Biochemist: A tryptophan sits amid a helix lined with arginines on our target, an HTH merR-type domain-containing protein from Sphingomonas.

The target sequence is: MSDPLGYHEPEAARILGVAPRTLRRWRQNGAVSYSLTPGGRVRYSDEDLRQLRSRMRVSATVGHTMPPMA

The starting design, a 91-residue minibinder, is: SEEEYLALIEELREAYRRGQYRTVYNQADELALAALLSGNARALQIVMNLINAAETEIRRRRRARGGGEEEEEEEEEEEEEEEEEEEEEED

Predicted complex (target, then binder):
């Protein structure tokens, strides 16, 4: 219950494919977005995970998805 | 710089190849943070893969040592460097 559209840190880490300790360190250094519950527990929304995943993507070469020479 | 990341990654790869999985797991976190902050997604992905692989091998060794499918061991003791300050309450 009370899954306020957020994942607790170990679960978020599994979704991102990183170790929980790595995600915690990123949070403590201000590198990722997150929320706090009223009890002070960390939560990550789907939006937070999406933004972080975007930063973790290795860009394909431009020719992969871009139209050829315009 | 990219060349500095590649050299550090190479050292971690060598440690992994030697079976020093806990060393990789513990030392790669700083490199992962630096790669994330500098926007080096390629280096970040490589380092994260090493961390995940090391964690998997650590669990495999723990299981082979005679624990079977034990729940997590007390490996959290090595995270004492930052966890103690966050311990407010439990739910």
């Amino acid at each position: 219950m009370s899954d306020p559209l957020g994942y607790h840190e170990p679960e978020a880490a599994r979704i991102l494919g990183v170790a929980p300790r790595t995600l915690r360190r990123w949070r403590q250094n201000g590198a990722v977005s997150y929320s706090l519950t009223p009890g002070g527990r960390v939560r990550y929304s789907d939006e937070d995970l999406r933004q972080l995943r975007s930063r973790m993507r290795v860009s394909a070469t431009v020719g992969h998805t871009m139209p050829p020479m315009a | 710089s990219e060349e500095e990341y590649l050299a550090l990654i190479e050292e971690l790869r060598e440690a992994y190849r030697r079976g020093q999985y806990r060393t990789v797991y513990n030392q790669a976190d700083e490199l992962a943070l630096a790669a994330l902050l500098s926007g080096n997604a390629r280096a970040l992905q490589i380092v994260m893969n090493l961390i995940n692989a090391a964690e998997t091998e650590i669990r495999r060794r723990r299981r082979a040592r005679g624990g079977g499918e034990e729940e997590e061991e007390e490996e959290e003791e090595e995270e004492e460097e930052e966890e103690e300050e966050e311990e407010e309450e439990e739910d």

Structural biologist: That tryptophan is the target's W26, facing the binder's second and third helices. Every structure and binding effect here is computed, with nothing measured.

Biochemist: The first trial mutates the binder: L to W at position 33, E to V at 55, E to T at 78 and E to Y at 81. What happens?

Structural biologist: L33 packs against the target's W26 and N29, while E55 grazes its A19 and E78 its R21. The variant underperforms in silico, with no reliable pose, and is dropped. Tryptophan may be too bulky there, but the mutations can't be separated.

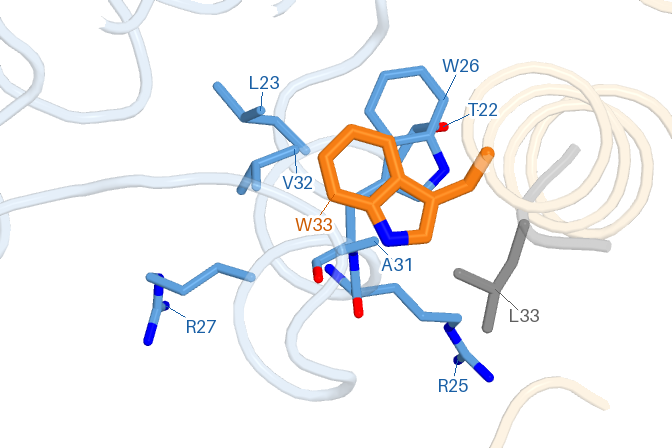
L to W at 33, overlaid on the earlier pose near target W26 and A31, with the old side chain gray, the new orange and target residues blue. The close-ups each come from a single predicted structure, whose polar contacts are dashed; the text counts only contacts that most of the models share.

Biochemist: And E to Q at position 90?

Structural biologist: E90, in the acidic tail, has no stable target contact. Predicted affinity holds level, so we keep the starting design. The pose shifts, but glutamine finds no partner either.

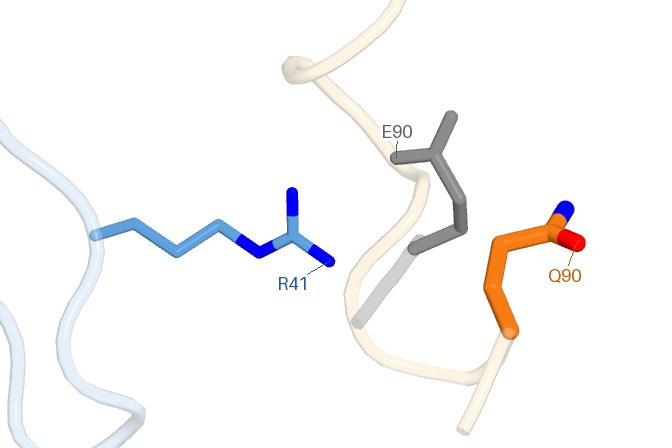
E to Q at 90, with target R41.

Biochemist: What about M to I at position 48?

Structural biologist: M48, on the third helix, lies against the target's V18, W26 and M56. The mutation is predicted to strengthen binding, and this becomes the working design. In a shifted pose, isoleucine keeps V18 and W26 but leaves M56. A shorter, stiffer hydrophobic side chain may fit this surface better.

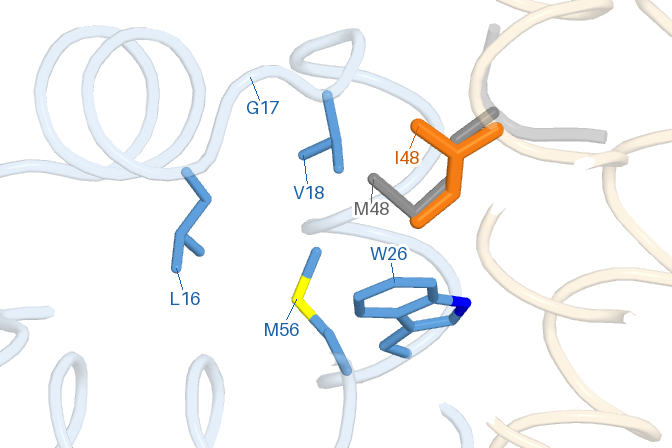
M to I at 48, with target V18, W26 and M56.

Biochemist: Next, E to W at position 82?

Structural biologist: E82 has no regular partner. Predicted affinity is about the same, so the mutation isn't kept. Tryptophan settles on the target's E9 and P10, but the pose moves and binder R42 loses target V58, perhaps cancelling any gain.

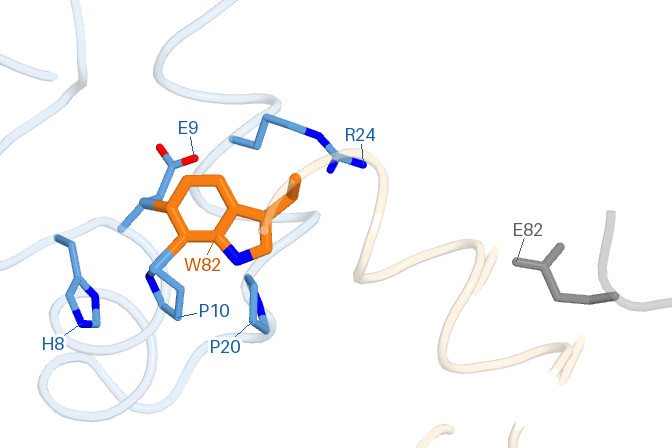
E to W at 82, the old binder overlaid on the new pose, with target E9 and P10.

Biochemist: Suppose we combine A to E at position 32, L to M at 36, L to Y at 44 and E to R at 78?

Structural biologist: A32 brushes the target's W26. L36 packs on its W26, L52 and R55, with a backbone hydrogen bond to R55, and L44 on its W26 and M56. Predicted affinity falls sharply, and we discard the set. No dependable pose emerges; charge and extra bulk around W26 are plausible causes.

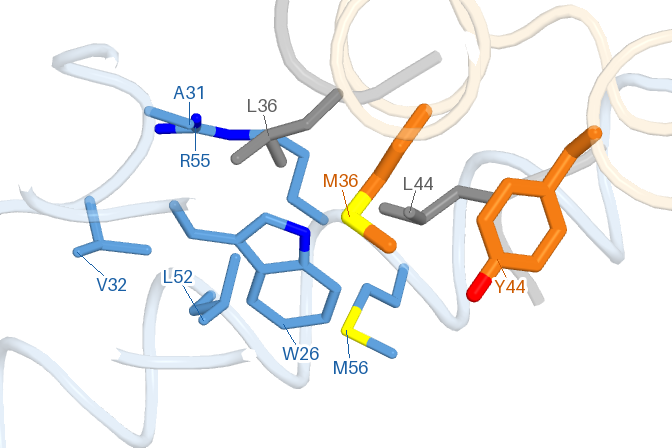
L to M at 36 and L to Y at 44, with target W26, L52 and M56.

Biochemist: How does N to R at position 26 fare?

Structural biologist: The binder's N26 hydrogen-bonds to the target's R21. There is no clear predicted change, and asparagine stays. Arginine only skims R21, so that hydrogen bond seems dispensable.

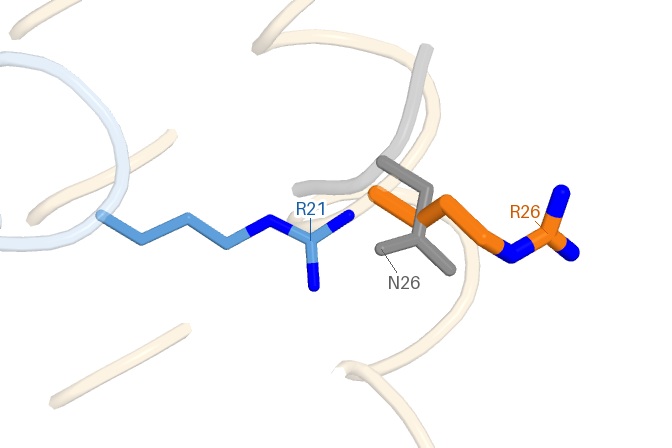
N to R at 26, with target R21.

Biochemist: Then Y to W at position 25, N to S at 26, I to D at 48 and E to D at 55?

Structural biologist: Y25 rests on the target's A19 and R21, N26 bonds to R21, I48 packs on V18 and W26, and E55 grazes A19 and P20. This set is predicted to weaken binding greatly and is rejected. The pose becomes uncertain. I suspect aspartate on a hydrophobic patch, since burying charge is costly, but it isn't tested alone.

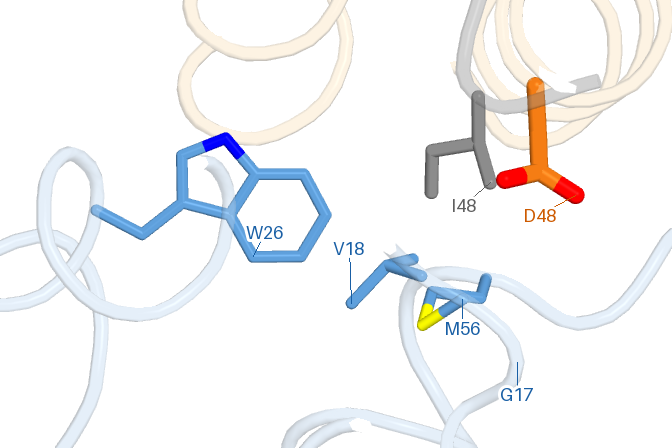
I to D at 48, with target V18, W26 and M56.

Biochemist: What of L to M at position 33, L to F at 36, L to R at 44 and I to T at 48?

Structural biologist: All the original residues pack on the target's W26. The variant underperforms in silico, so the working design stands. The binder shifts: M33 keeps W26, F36 touches it along with L16, L52, R53 and M56, and R44 and T48 leave it for G17 and V18. Binder Y25 replaces N26 in bonding to R21, while L37 and A41 lose target A31 and V58. Polar residues at 44 and 48 may unsettle the hydrophobic core.

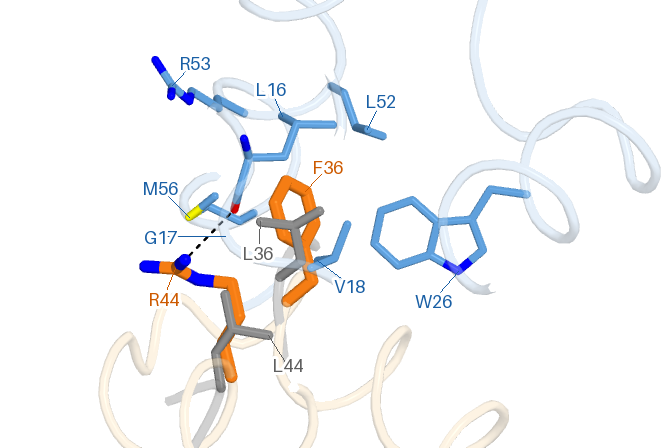
L to F at 36 and L to R at 44, the old binder overlaid on the new pose, with target V18, W26 and M56.

Biochemist: And L to I at position 33, L to Q at 36, L to I at 44 and E to M at 78?

Structural biologist: Those leucines surround the target's W26, while E78 is free. Predicted affinity falls steeply, leaving no trustworthy pose, and nothing is kept. Polar glutamine or the branched isoleucines could spoil the packing.

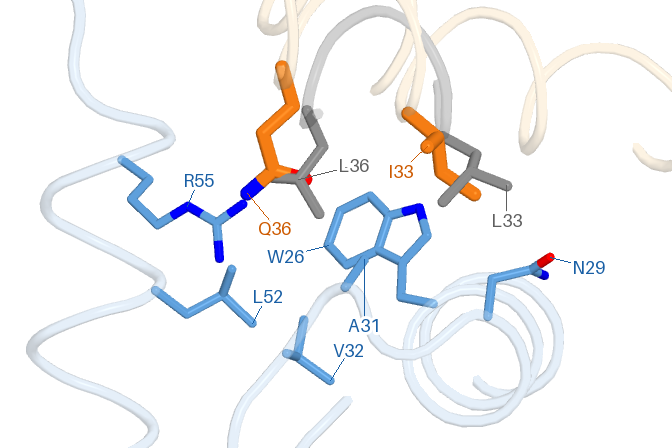
L to I at 33 and L to Q at 36, overlaid on the earlier pose, with target W26, N29 and L52.

Biochemist: What does Y to R at position 25 do alone?

Structural biologist: Y25, on the second helix, leans on the target's A19 and R21. The variant outperforms in silico and becomes the working design. The new arginine packs against R21 despite their like charges. Arginines can stack, but these contacts don't really explain the gain.

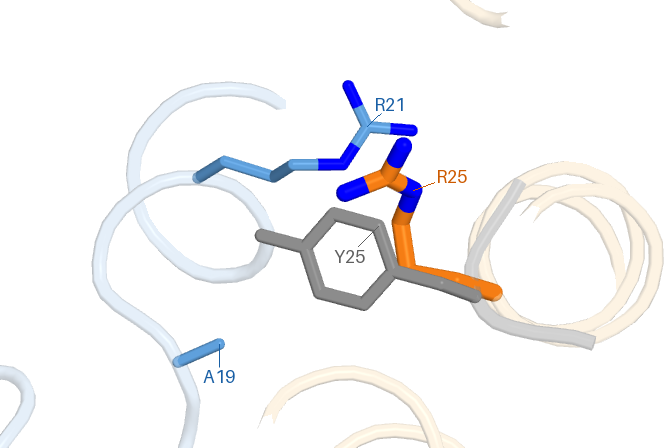
Y to R at 25, with target A19 and R21.

Biochemist: Now L to S at position 36, A to L at 41, L to Y at 44 and E to A at 83?

Structural biologist: L36 and L44 flank the target's W26, A41 lightly touches its R55 through V58, and E83 has no partner. The combination underperforms badly in silico and is set aside. With no credible pose, I can only suggest that serine leaves a gap while the larger residues crowd the edge.

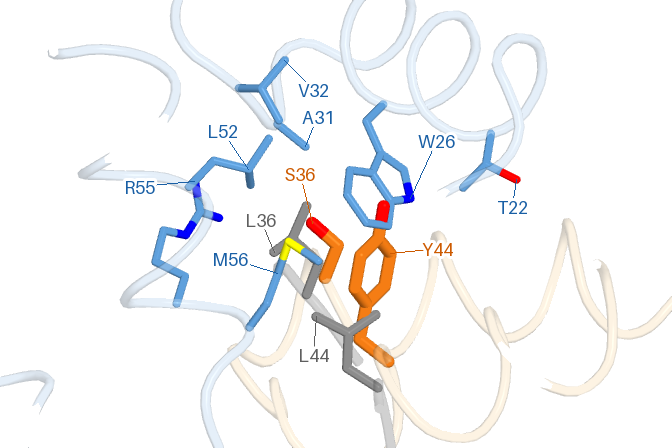
L to S at 36 and L to Y at 44, overlaid on the earlier pose, with target W26, L52 and M56.

Biochemist: What about just A to I at position 32?

Structural biologist: A32 makes only glancing contact with the target's W26. Predicted affinity falls a long way, so alanine stays. Isoleucine packs on T22 and W26, but probably wedges the helices apart. The position seems to need a small residue, which also fits the earlier glutamate variant.

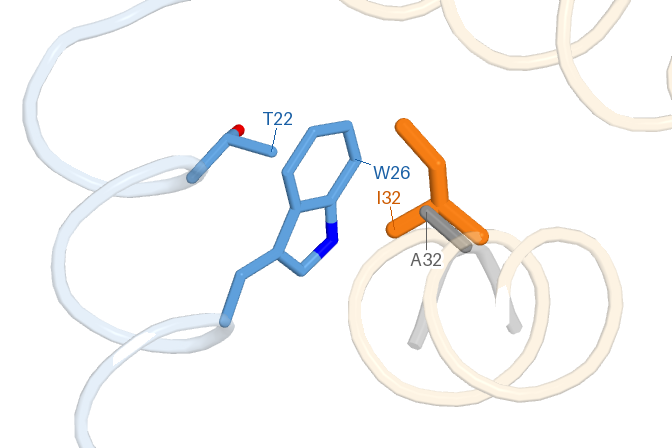
A to I at 32, with target T22 and W26.

Biochemist: And E to S at position 81?

Structural biologist: E81 has no lasting target contact. The variant performs comparably in silico and isn't adopted. Serine merely brushes the target's R24.

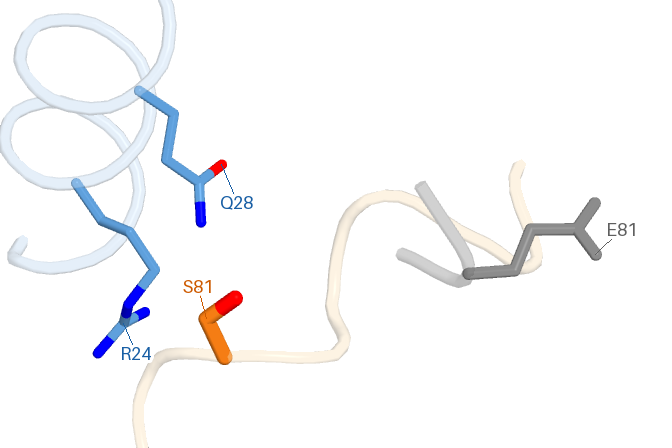
E to S at 81, the old binder overlaid on the new pose, with target R24 and Q28.

Biochemist: How about E to D at position 87?

Structural biologist: E87 is also unengaged. Predicted binding is essentially unchanged, and glutamate remains. Aspartate keeps the charge and only grazes the target's R24 and Q28.

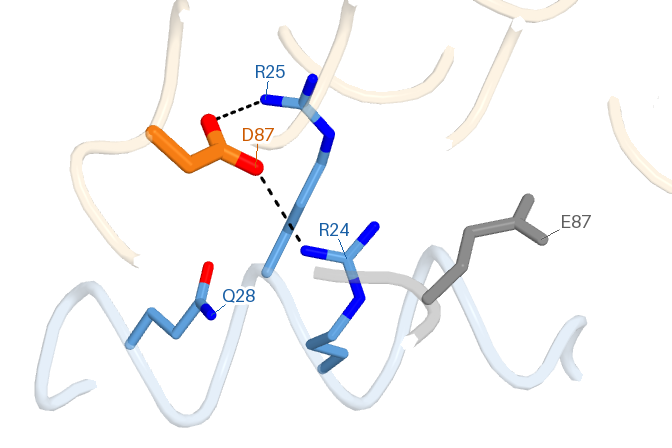
E to D at 87, the old binder overlaid on the new pose, with target R24 and Q28.

Biochemist: Next come L to F at position 36, I to V at 51, E to I at 76 and E to Y at 89. What changes?

Structural biologist: L36 sits on the target's W26, L52 and R55, I51 skims its A19 and T22, and neither glutamate engages. Predicted affinity rises, and the whole set enters the working design. F36 keeps leucine's partners and adds A31, V32 and M56, while the others gain no contacts. The ring plausibly fills the pocket better, though it isn't isolated and also appeared in a weaker variant.

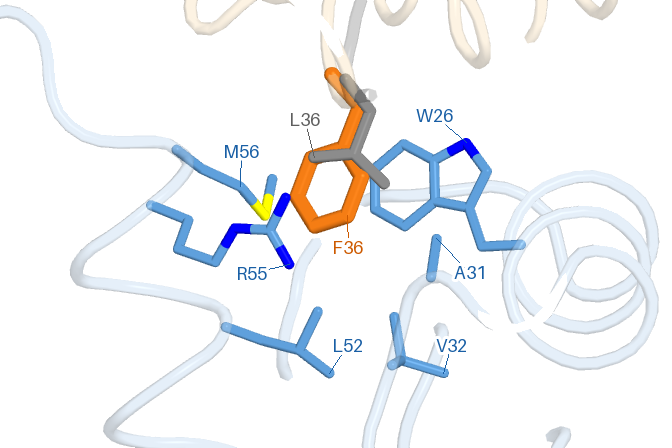
L to F at 36, with target W26, A31, V32, L52, R55 and M56.

Biochemist: What follows from E to R at position 3, R to M at 13, I to M at 48 and I to E at 76?

Structural biologist: Only I48 is in steady contact, now just with the target's V18. The set is predicted to weaken binding substantially, so we drop it. M48 regains W26 and M56, and the others stay unengaged. That agrees with the earlier preference for isoleucine, though the first-helix mutations could also affect the fold.

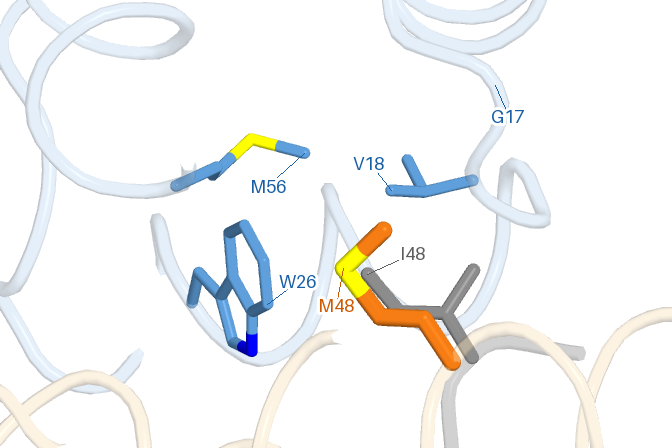
I to M at 48, with target V18, W26 and M56.

Biochemist: And E to R at position 30?

Structural biologist: E30 has no consistent partner at this stage. Predicted affinity falls, and glutamate is retained. Arginine finds no partner either, but the pose shifts: binder D29 trades packing on the target's R25 for a salt bridge, and L33 packs there. Positive charge may be unwelcome near the target's arginines.

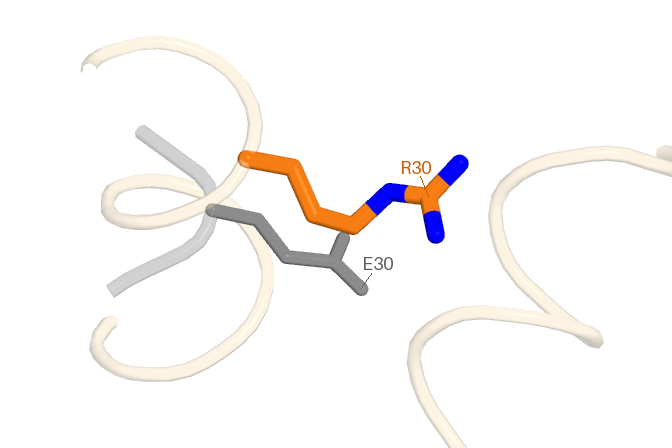
E to R at 30, with no target residue close enough to draw.

Biochemist: What about R to Q at position 25, F to Y at 36, N to H at 52 and E to D at 82?

Structural biologist: Binder R25 packs on the target's R21, F36 occupies the pocket beside W26, N52 hydrogen-bonds to the G17 and A19 backbone, and E82 grazes R24. The variant underperforms by a wide margin in silico and is discarded. No pose is convincing. A buried hydroxyl or lost backbone bonds could each be responsible.

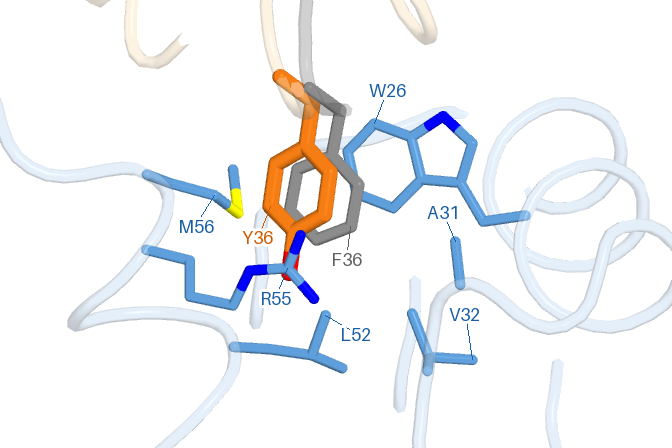
F to Y at 36, overlaid on the earlier pose, with target W26, V32 and L52.

Biochemist: And A to E at position 34, N to R at 49, G to Y at 68 and E to S at 81?

Structural biologist: None holds a steady target contact. Together they outperform the working design in silico and are carried forward. The new residues don't engage either, but the pose shifts and binder Q45 gains a hydrogen bond to the target's M56 backbone. The effect looks indirect, and no single mutation can be credited.

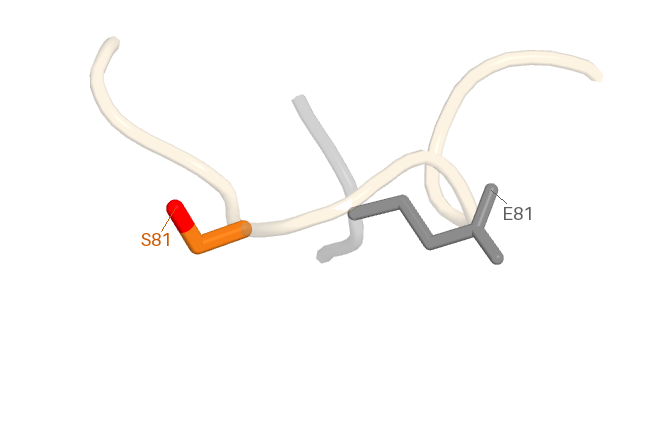
E to S at 81, with no target residue close enough to draw.

Biochemist: Which design comes out best overall?

Structural biologist: That one, with a confidently modelled interface and predicted affinity far above the start.

Its sequence is: SEEEYLALIEELREAYRRGQYRTVRNQADELALEAFLSGNARALQIVIRLVNAAETEIRRRRRARGGYEEEEEEEIEEEESEEEEEEEYED

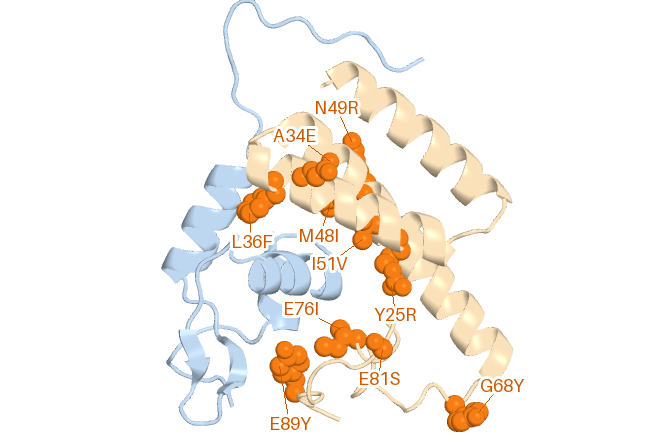
The final complex, target pale blue and binder pale orange, with side chains that differ from the start as orange spheres.

Biochemist: So what does this target want from a binder?

Structural biologist: The predictions favor a close hydrophobic fit around the target's W26, from binder L33, L44 and probably phenylalanine at 36. They prefer a small residue at 32, and isoleucine over methionine at 48, against target V18.

Around that core, binder N52 and Q45 hydrogen-bond to the target's backbone, and D29, E30 and E84 pair with its R21, R25 and R24, respectively. Acidic residues suit that rim, although arginine is favored over tyrosine at binder position 25. Single mutations in the tail make little predicted difference.

The predictions argue against bulk at 32, positive charge at 30 and, less certainly because those mutations came in groups, polar or charged side chains at 36, 44 and 48.